How does a binder grip a surface crowded with glutamates? Their charged tips prefer water, so covering them is costly unless they are offered polar partners, while the exposed backbone and nonpolar side chains between them have needs of their own. That is the problem at this site on an arsenate reductase family protein from Bacilli. The binder is a nanobody, which reaches the site with three loops, CDR1, CDR2 and CDR3.

All structures and binding changes here are a model's predictions for each variant, not measurements.

The target sequence: MGLTFYHYPKCGTCRKAKNWLDNNEVSYEEINLVENPPEKEQLREMYRESGLPIRRFFNTSGKKYRELGLKDKIGESSEEELLELLASDGMLIKRPLATDGENITLGFKEKTYEEAWK

The starting nanobody: QVQLVESGGGMVQPGGSLRLSCAASGFRFGASTMSWVRRAPGKGPEWVSTIYFISGYISYAESVEGRFTISRDNAKNTLYLQMNSLKPEDTALYYCAKRKGFLTGSNEYYWGQGTQVTVSS

Backbone model:
Amino acid sequence: MGLTFYHYPKCGTCRKAKNWLDNNEVSYEEINLVENPPEKEQLREMYRESGLPIRRFFNTSGKKYRELGLKDKIGESSEEELLELLASDGMLIKRPLATDGENITLGFKEKTYEEAWK
Amino acid sequence: QVQLVESGGGMVQPGGSLRLSCAASGFRFGASTMSWVRRAPGKGPEWVSTIYFISGYISYAESVEGRFTISRDNAKNTLYLQMNSLKPEDTALYYCAKRKGFLTGSNEYYWGQGTQVTVSS
């Protein structure tokens, strides 16, 4: 499976990650998170593989996150409910999100991308 | 091709210690979540511990927590399991494991031949 890069075009962090991929000649399929968010079951498997708390999958600096009061609600919600919420609105998902089905990265750090994708 | 080779098993008395190693090749070890799994005589596989790539988180089965320590040396492509305060119920064939193609939802794993740990007086 090749690298799938979920992003939002107006996201500066996504642009940095895309530039890194291009500069390092890494091939990838680009998917707009708003138009085609990952399905709930794909998000569940990425979450399982990551070992991160599910909160880390949320775009916590986003307007939608704040409007829904998620900072205070995540602790009260089940994993299933949170995965459904992430799948329902790509604006809620932390970006960029990249995976080749063997590894996953969330956000962009150059050192992490070098270990995972180069 | 993915290869995992476990070593460091042996026979020890209760209360003893062993350090298992897993030499890995054929994949980006430093960017992989890795696990230890064991199979006791006549029983199915039992998860022991996982070390995650992205989070750096480490988790243990309740039966081994406080006694076993998972670690990795990415420069040597090697996964370790330090086992202390060993008990007879720790007797098993120990495997290191890497999940294969997690996006399919499959629970398929790569693993090696395993290394035998026997705890008896």

Each variant is built on, and compared with, the working design, meaning the best sequence so far.

The first variant pairs A31G in CDR1 with Y52F in CDR2. Ala31 rests against the target's Glu115 and Ala116, and Tyr52 covers target Glu49, Ser50 and Gly51. The short version: likely better binding, so both substitutions are kept. Gly31 makes backbone hydrogen bonds to target Asn103 and Glu115, while Phe52 covers the same patch without a hydroxyl. Glycine may let the loop settle closer, but the two effects cannot be separated.

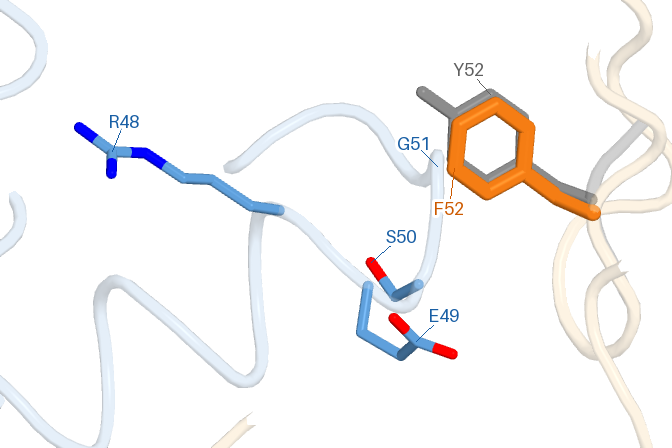
Y52F beside target Arg48 through Gly51, with the old side chain in gray, the new one in orange and target residues in blue. Each close-up shows one of several predicted models, with close polar atoms joined by dashes; some don't hold up in repeat predictions, and the text doesn't count them.

G105P changes a CDR3 glycine that only grazes the target's Glu45. It is likely detrimental to binding, and glycine stays. Proline finds no lasting contact, and the binder's Gly101 loses its backbone hydrogen bond to target Glu102. The rigid ring may distort the loop, with effects several residues away.

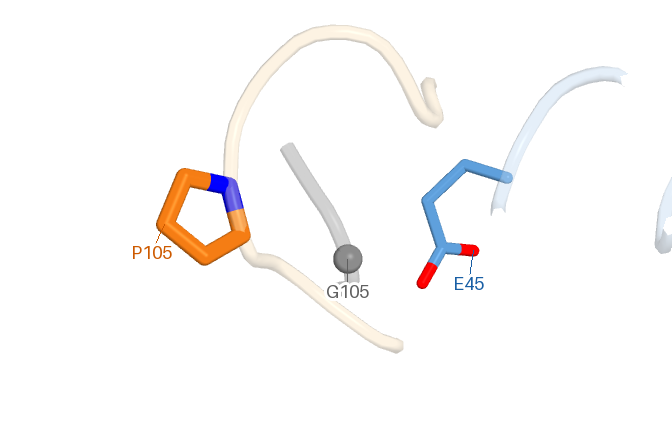
G105P shown with target Glu45.

In CDR1, T33N replaces a threonine that now just brushes target Glu49. With it in place, the target is predicted to be engaged better, and Asn33 joins the working design. It hydrogen bonds to both the backbone and the side chain of Glu49, and the binder's Arg99 gains a salt bridge to that glutamate. The amide probably reaches partners that threonine's shorter side chain serves poorly.

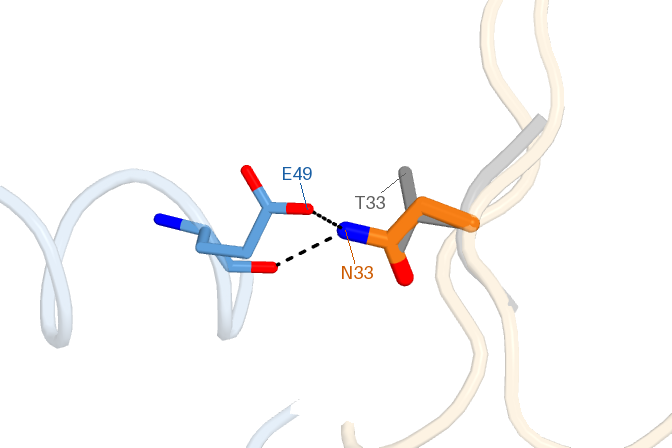
T33N beside target Glu49.

K100H alters a CDR3 lysine in marginal contact with target Glu102. In short, binding is likely better, and histidine is carried forward. His100 itself only skims target Gly101 and Glu102. Nearby, the binder's Lys98 trades its salt bridge with Glu102 for a hydrogen bond to that residue's backbone, and the Gly101 residues of the two chains form a backbone hydrogen bond. The benefit may be indirect, through the shape of the loop.

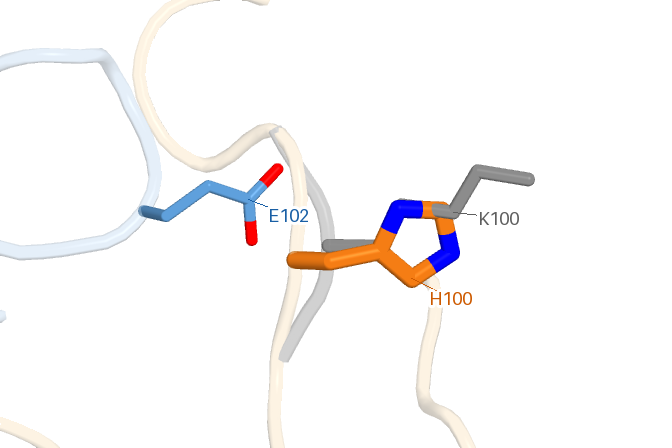
K100H shown with target Glu102.

H100L puts leucine in place of that lightly touching histidine. Relative to the working design, this is likely harmful to binding, so His100 remains. Leucine hardly meets target Glu102. The binder's Leu103 gains contact with target Met46, but its Ser32 and Lys98 lose hydrogen bonds to target Asn103 and Glu102, respectively. Histidine may support the surrounding polar contacts better than either lysine or leucine.

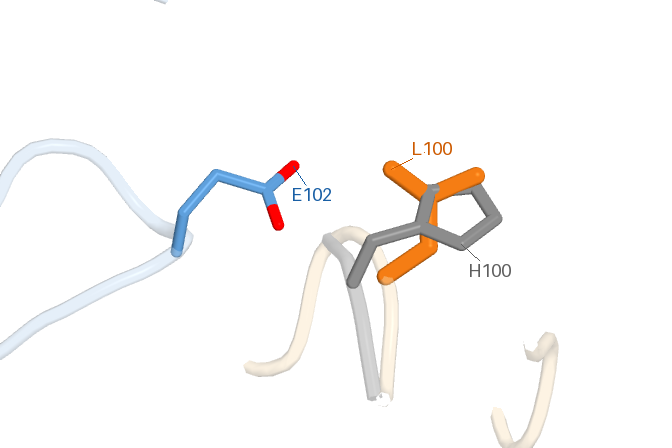
H100L shown with target Glu102.

F52Q exchanges the CDR2 ring lying over target Glu49, Ser50 and Gly51 for a flexible amide. The model has this variant engaging the target less well, and it is set aside. Glutamine makes only glancing contacts from target Arg48 to Gly51, and the binder's Ser55 loses its hydrogen bond to the Gly51 backbone. A broad, flat ring seems better suited to covering this helix end.

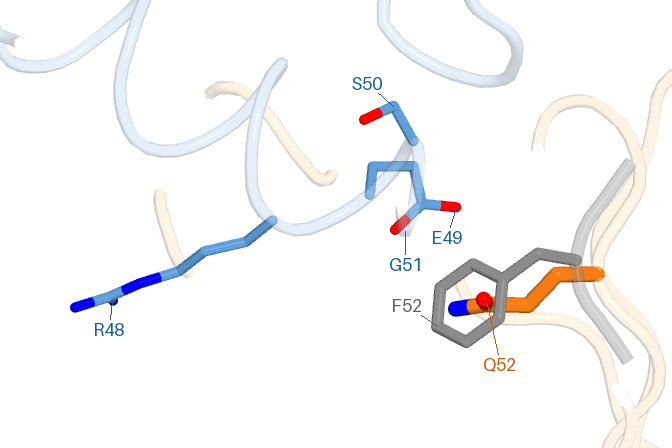
F52Q beside target Arg48, Glu49, Ser50 and Gly51.

L103H changes the CDR3 leucine that sits against target Met1, Gln42 and Gly101. The short version: likely much worse binding, so leucine stays. Histidine still touches Met1 and Gly101 and adds hydrogen bonds to the latter's backbone, but loses Gln42. The bond between the two Gly101 residues disappears, as do the hydrogen bonds from binder Ser32 and Lys98, although Lys98 regains its salt bridge. The new polar contacts apparently cannot repay the lost packing and rearranged network.

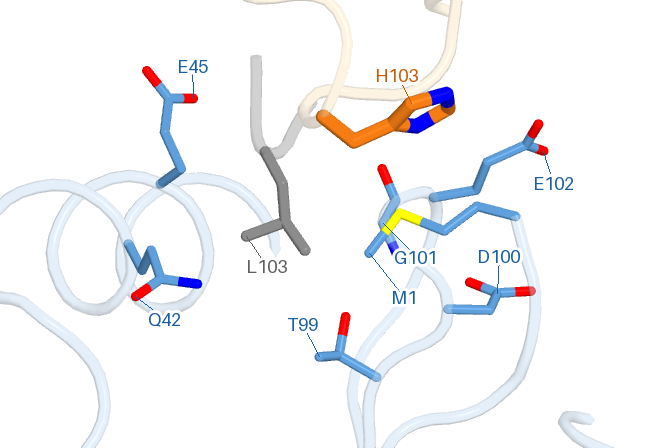
L103H among target residues including Met1, Gln42 and Gly101.

I54L moves a branch point in CDR2, where isoleucine nestles against target Leu52, Ile104 and Thr105. The substitution is likely beneficial for binding and enters the working design. Leucine keeps those neighbors and adds target Ser50, whose backbone also gains a hydrogen bond with the backbone of binder Ser55, although binder Phe52 loses its hold on Ser50. Since the two side chains are isomers, shape is the probable explanation.

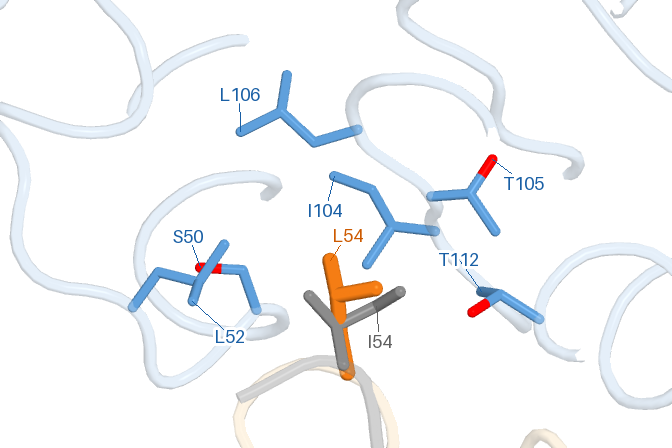
I54L with target Ser50, Leu52, Ile104, Thr105, Leu106 and Thr112.

L103Q returns to the CDR3 leucine, now in contact with target Gln42 and Gly101. With glutamine there, predicted engagement is far poorer, and the variant is dropped. Gln103 touches target Gly101 and bonds to its backbone, but loses Gln42, while the binder's Gly101 gives up its bonds to target Gly101 and Glu102. Both polar replacements suggest that leucine's nonpolar packing helps seat this loop.

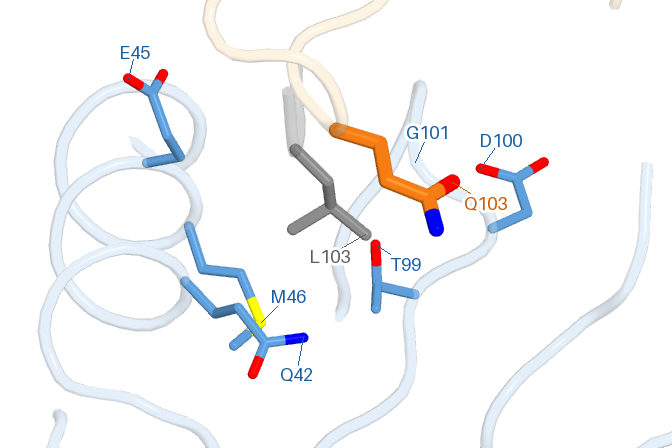
L103Q among target residues including Gln42, Met46 and Gly101.

N33E places a carboxylate where the CDR1 asparagine hydrogen bonds to target Glu49. Put briefly, binding is likely far worse, and Asn33 is retained. The new glutamate loses those bonds and sits close to Glu49, negative against negative. Repulsion, together with the loss of a hydrogen bond donor, is the likely cause.

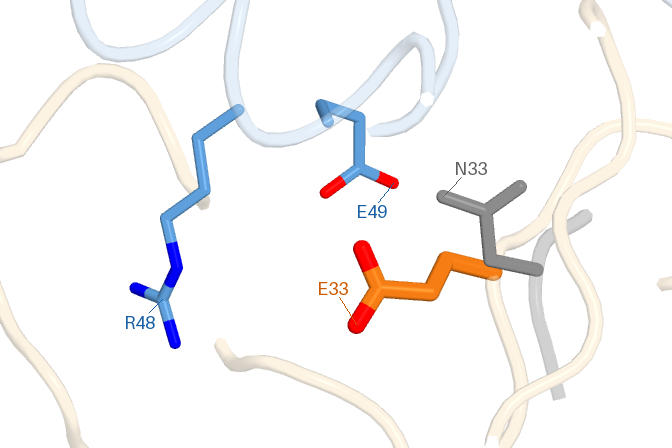
N33E beside target Arg48 and Glu49.

Next door, S32L replaces the serine that hydrogen bonds to target Asn103. This is likely detrimental to binding, so the working design is unchanged. Leucine leans on target Glu102 and Asn103, but the serine's bond is gone, as is the one linking the two Gly101 backbones. A small hydroxyl probably suits this polar spot better than hydrocarbon bulk.

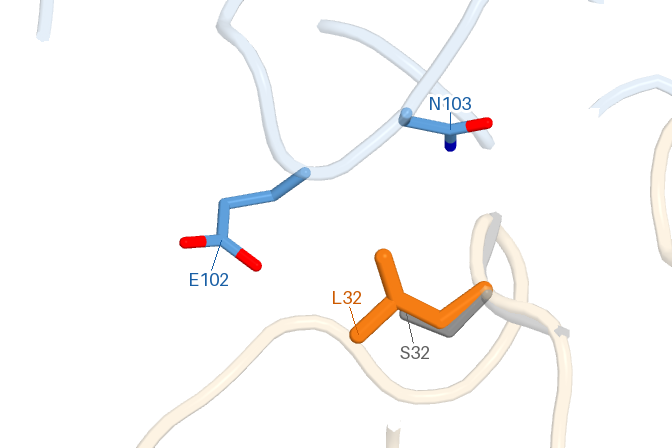
S32L beside target Glu102 and Asn103.

G31N adds a side chain to the CDR1 glycine whose backbone pairs with that of target Glu115. The target is expected to be engaged far less well, and glycine stays. Asn31 makes hydrogen bonds to target Asn103, Glu115 and Ala116, yet the binder's Arg28 loses its packing against target Trp117, and its Phe53 loses target Thr112. Making room for the side chain may displace its neighbors, so a well-connected residue can still weaken the modelled interface.

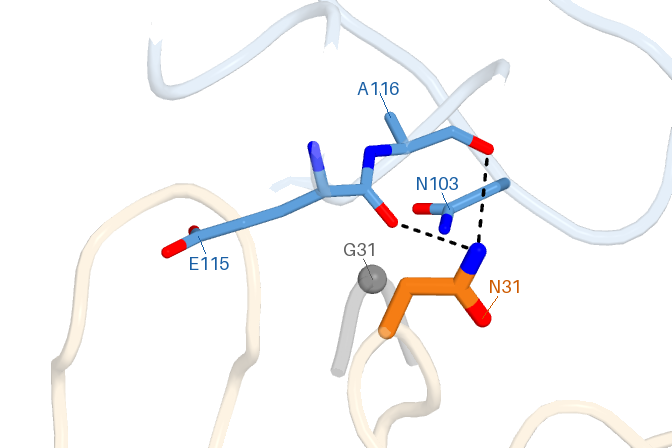
G31N with target Asn103, Glu115 and Ala116.

F53M and L54F arrive together in CDR2. Phe53 lies against target Thr112, Glu115 and Ala116, and Leu54 against target Ser50, Leu52, Ile104 and Thr105. The short version for the pair: likely much worse binding, and neither is kept. Met53 merely grazes Glu115, while Phe54 reaches target Leu106 and Thr112 at the expense of Ser50 and Ile104. Lost helix packing, an oversized ring or both could be responsible.

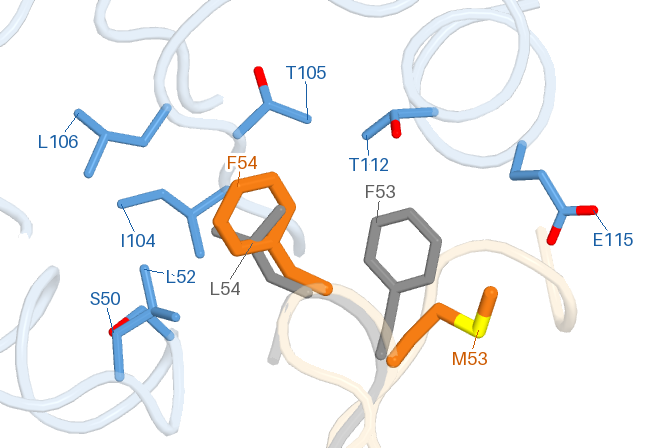
F53M and L54F among target residues including Leu52, Thr105, Thr112 and Glu115.

F102S shrinks a CDR3 phenylalanine that spans the target's helical Glu45, Met46 and Glu49 and its loop from Gly101 to Asn103. The change is likely very damaging to binding and is rejected. Serine offers just a hydrogen bond to the backbone of target Glu102. The ring probably acts as an anchor between helix and loop, filling space that serine cannot.

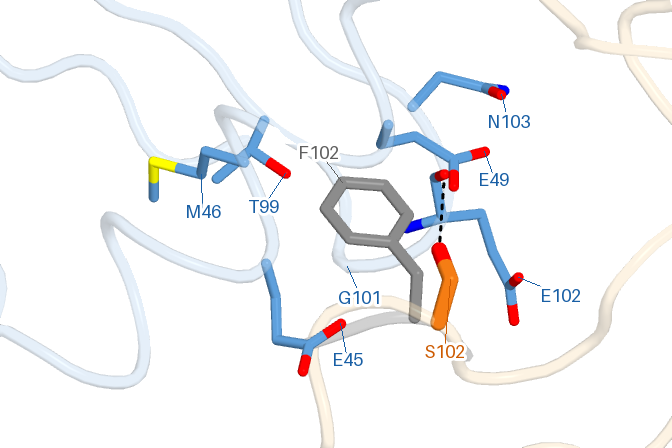
F102S among target residues including Glu45, Met46, Glu49 and Glu102.

Another variant combines S32H in CDR1 with H100K in CDR3. Ser32 hydrogen bonds to target Asn103, while His100 lightly touches target Glu102. With both in place, modelled engagement is far worse, so neither is adopted. The new side chains hardly reach the target, and hydrogen bonds from binder positions 31, 32, 98 and 101 are lost, though Gly31 gains one to Asn103. Earlier variants favored serine at 32 and histidine at 100, so both substitutions may contribute.

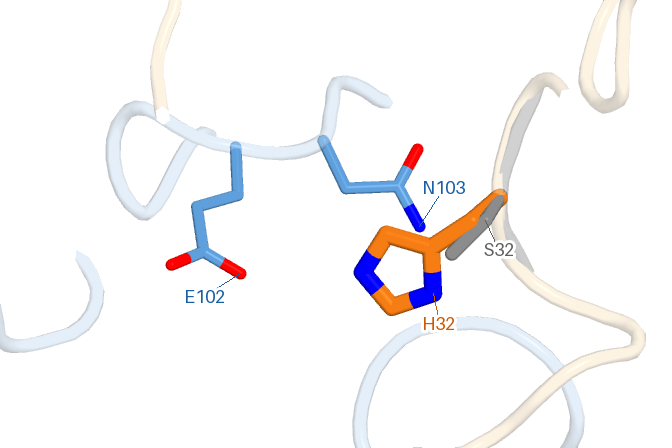
S32H beside target Glu102 and Asn103.

R99N removes the CDR3 arginine that forms salt bridges with target Glu45 and Glu49 while lying near the target's positive Arg48. It is likely strongly detrimental to binding, and arginine stays. Asparagine only brushes Glu49, and binder Lys98 and Gly101 lose their hydrogen bonds to target Glu102. Arginine's reach and charge appear to be worth more than any repulsion from Arg48.

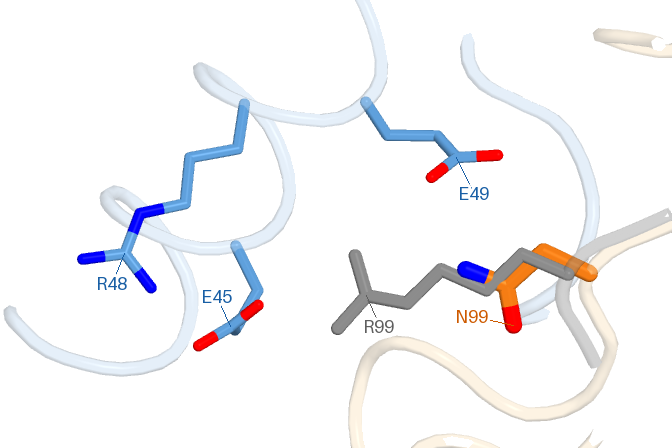
R99N with target Glu45, Arg48 and Glu49.

The best design overall carries A31G, T33N, Y52F, I54L and K100H. It is predicted to bind far better than the starting nanobody, and its interface is modelled with confidence.

Its sequence: QVQLVESGGGMVQPGGSLRLSCAASGFRFGGSNMSWVRRAPGKGPEWVSTIFFLSGYISYAESVEGRFTISRDNAKNTLYLQMNSLKPEDTALYYCAKRHGFLTGSNEYYWGQGTQVTVSS

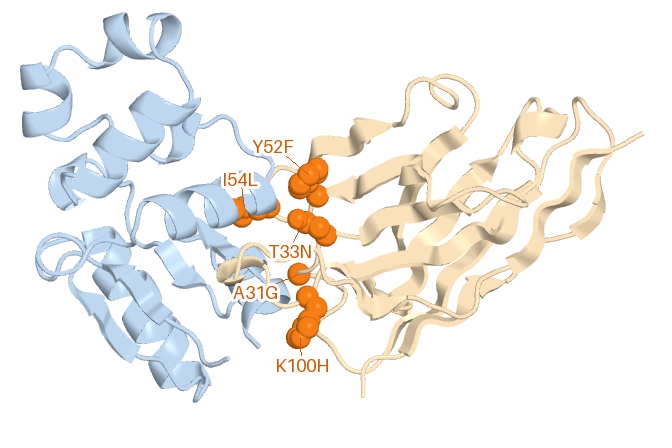
The whole final complex, with the target in pale blue, the binder in pale orange and side chains that differ from the start as orange spheres.

For this target, the predictions favor a binder that meets the acidic helix with positive charge and hydrogen bond donors: Arg99 for target Glu45 and Glu49, and Asn33 for Glu49. Around these they favor well-fitted nonpolar side chains, with Phe102 spanning helix and loop, Leu103 beside it, a flat ring at 52 and leucine at 54. The binder's Phe53 covers the helix near the target's C terminus, though its contribution is not tested alone.

The rest of the modelled interface seems to depend on letting backbones come close. In the binder, that means glycine at 31, a small polar serine at 32 and histidine at 100, which may support the hydrogen bonds of its neighbors Lys98 and Gly101. The predictions argue against negative charge at 33, polar replacements at 52, 102 or 103, a short neutral residue at 99, added bulk at 31 or 32, and proline at 105.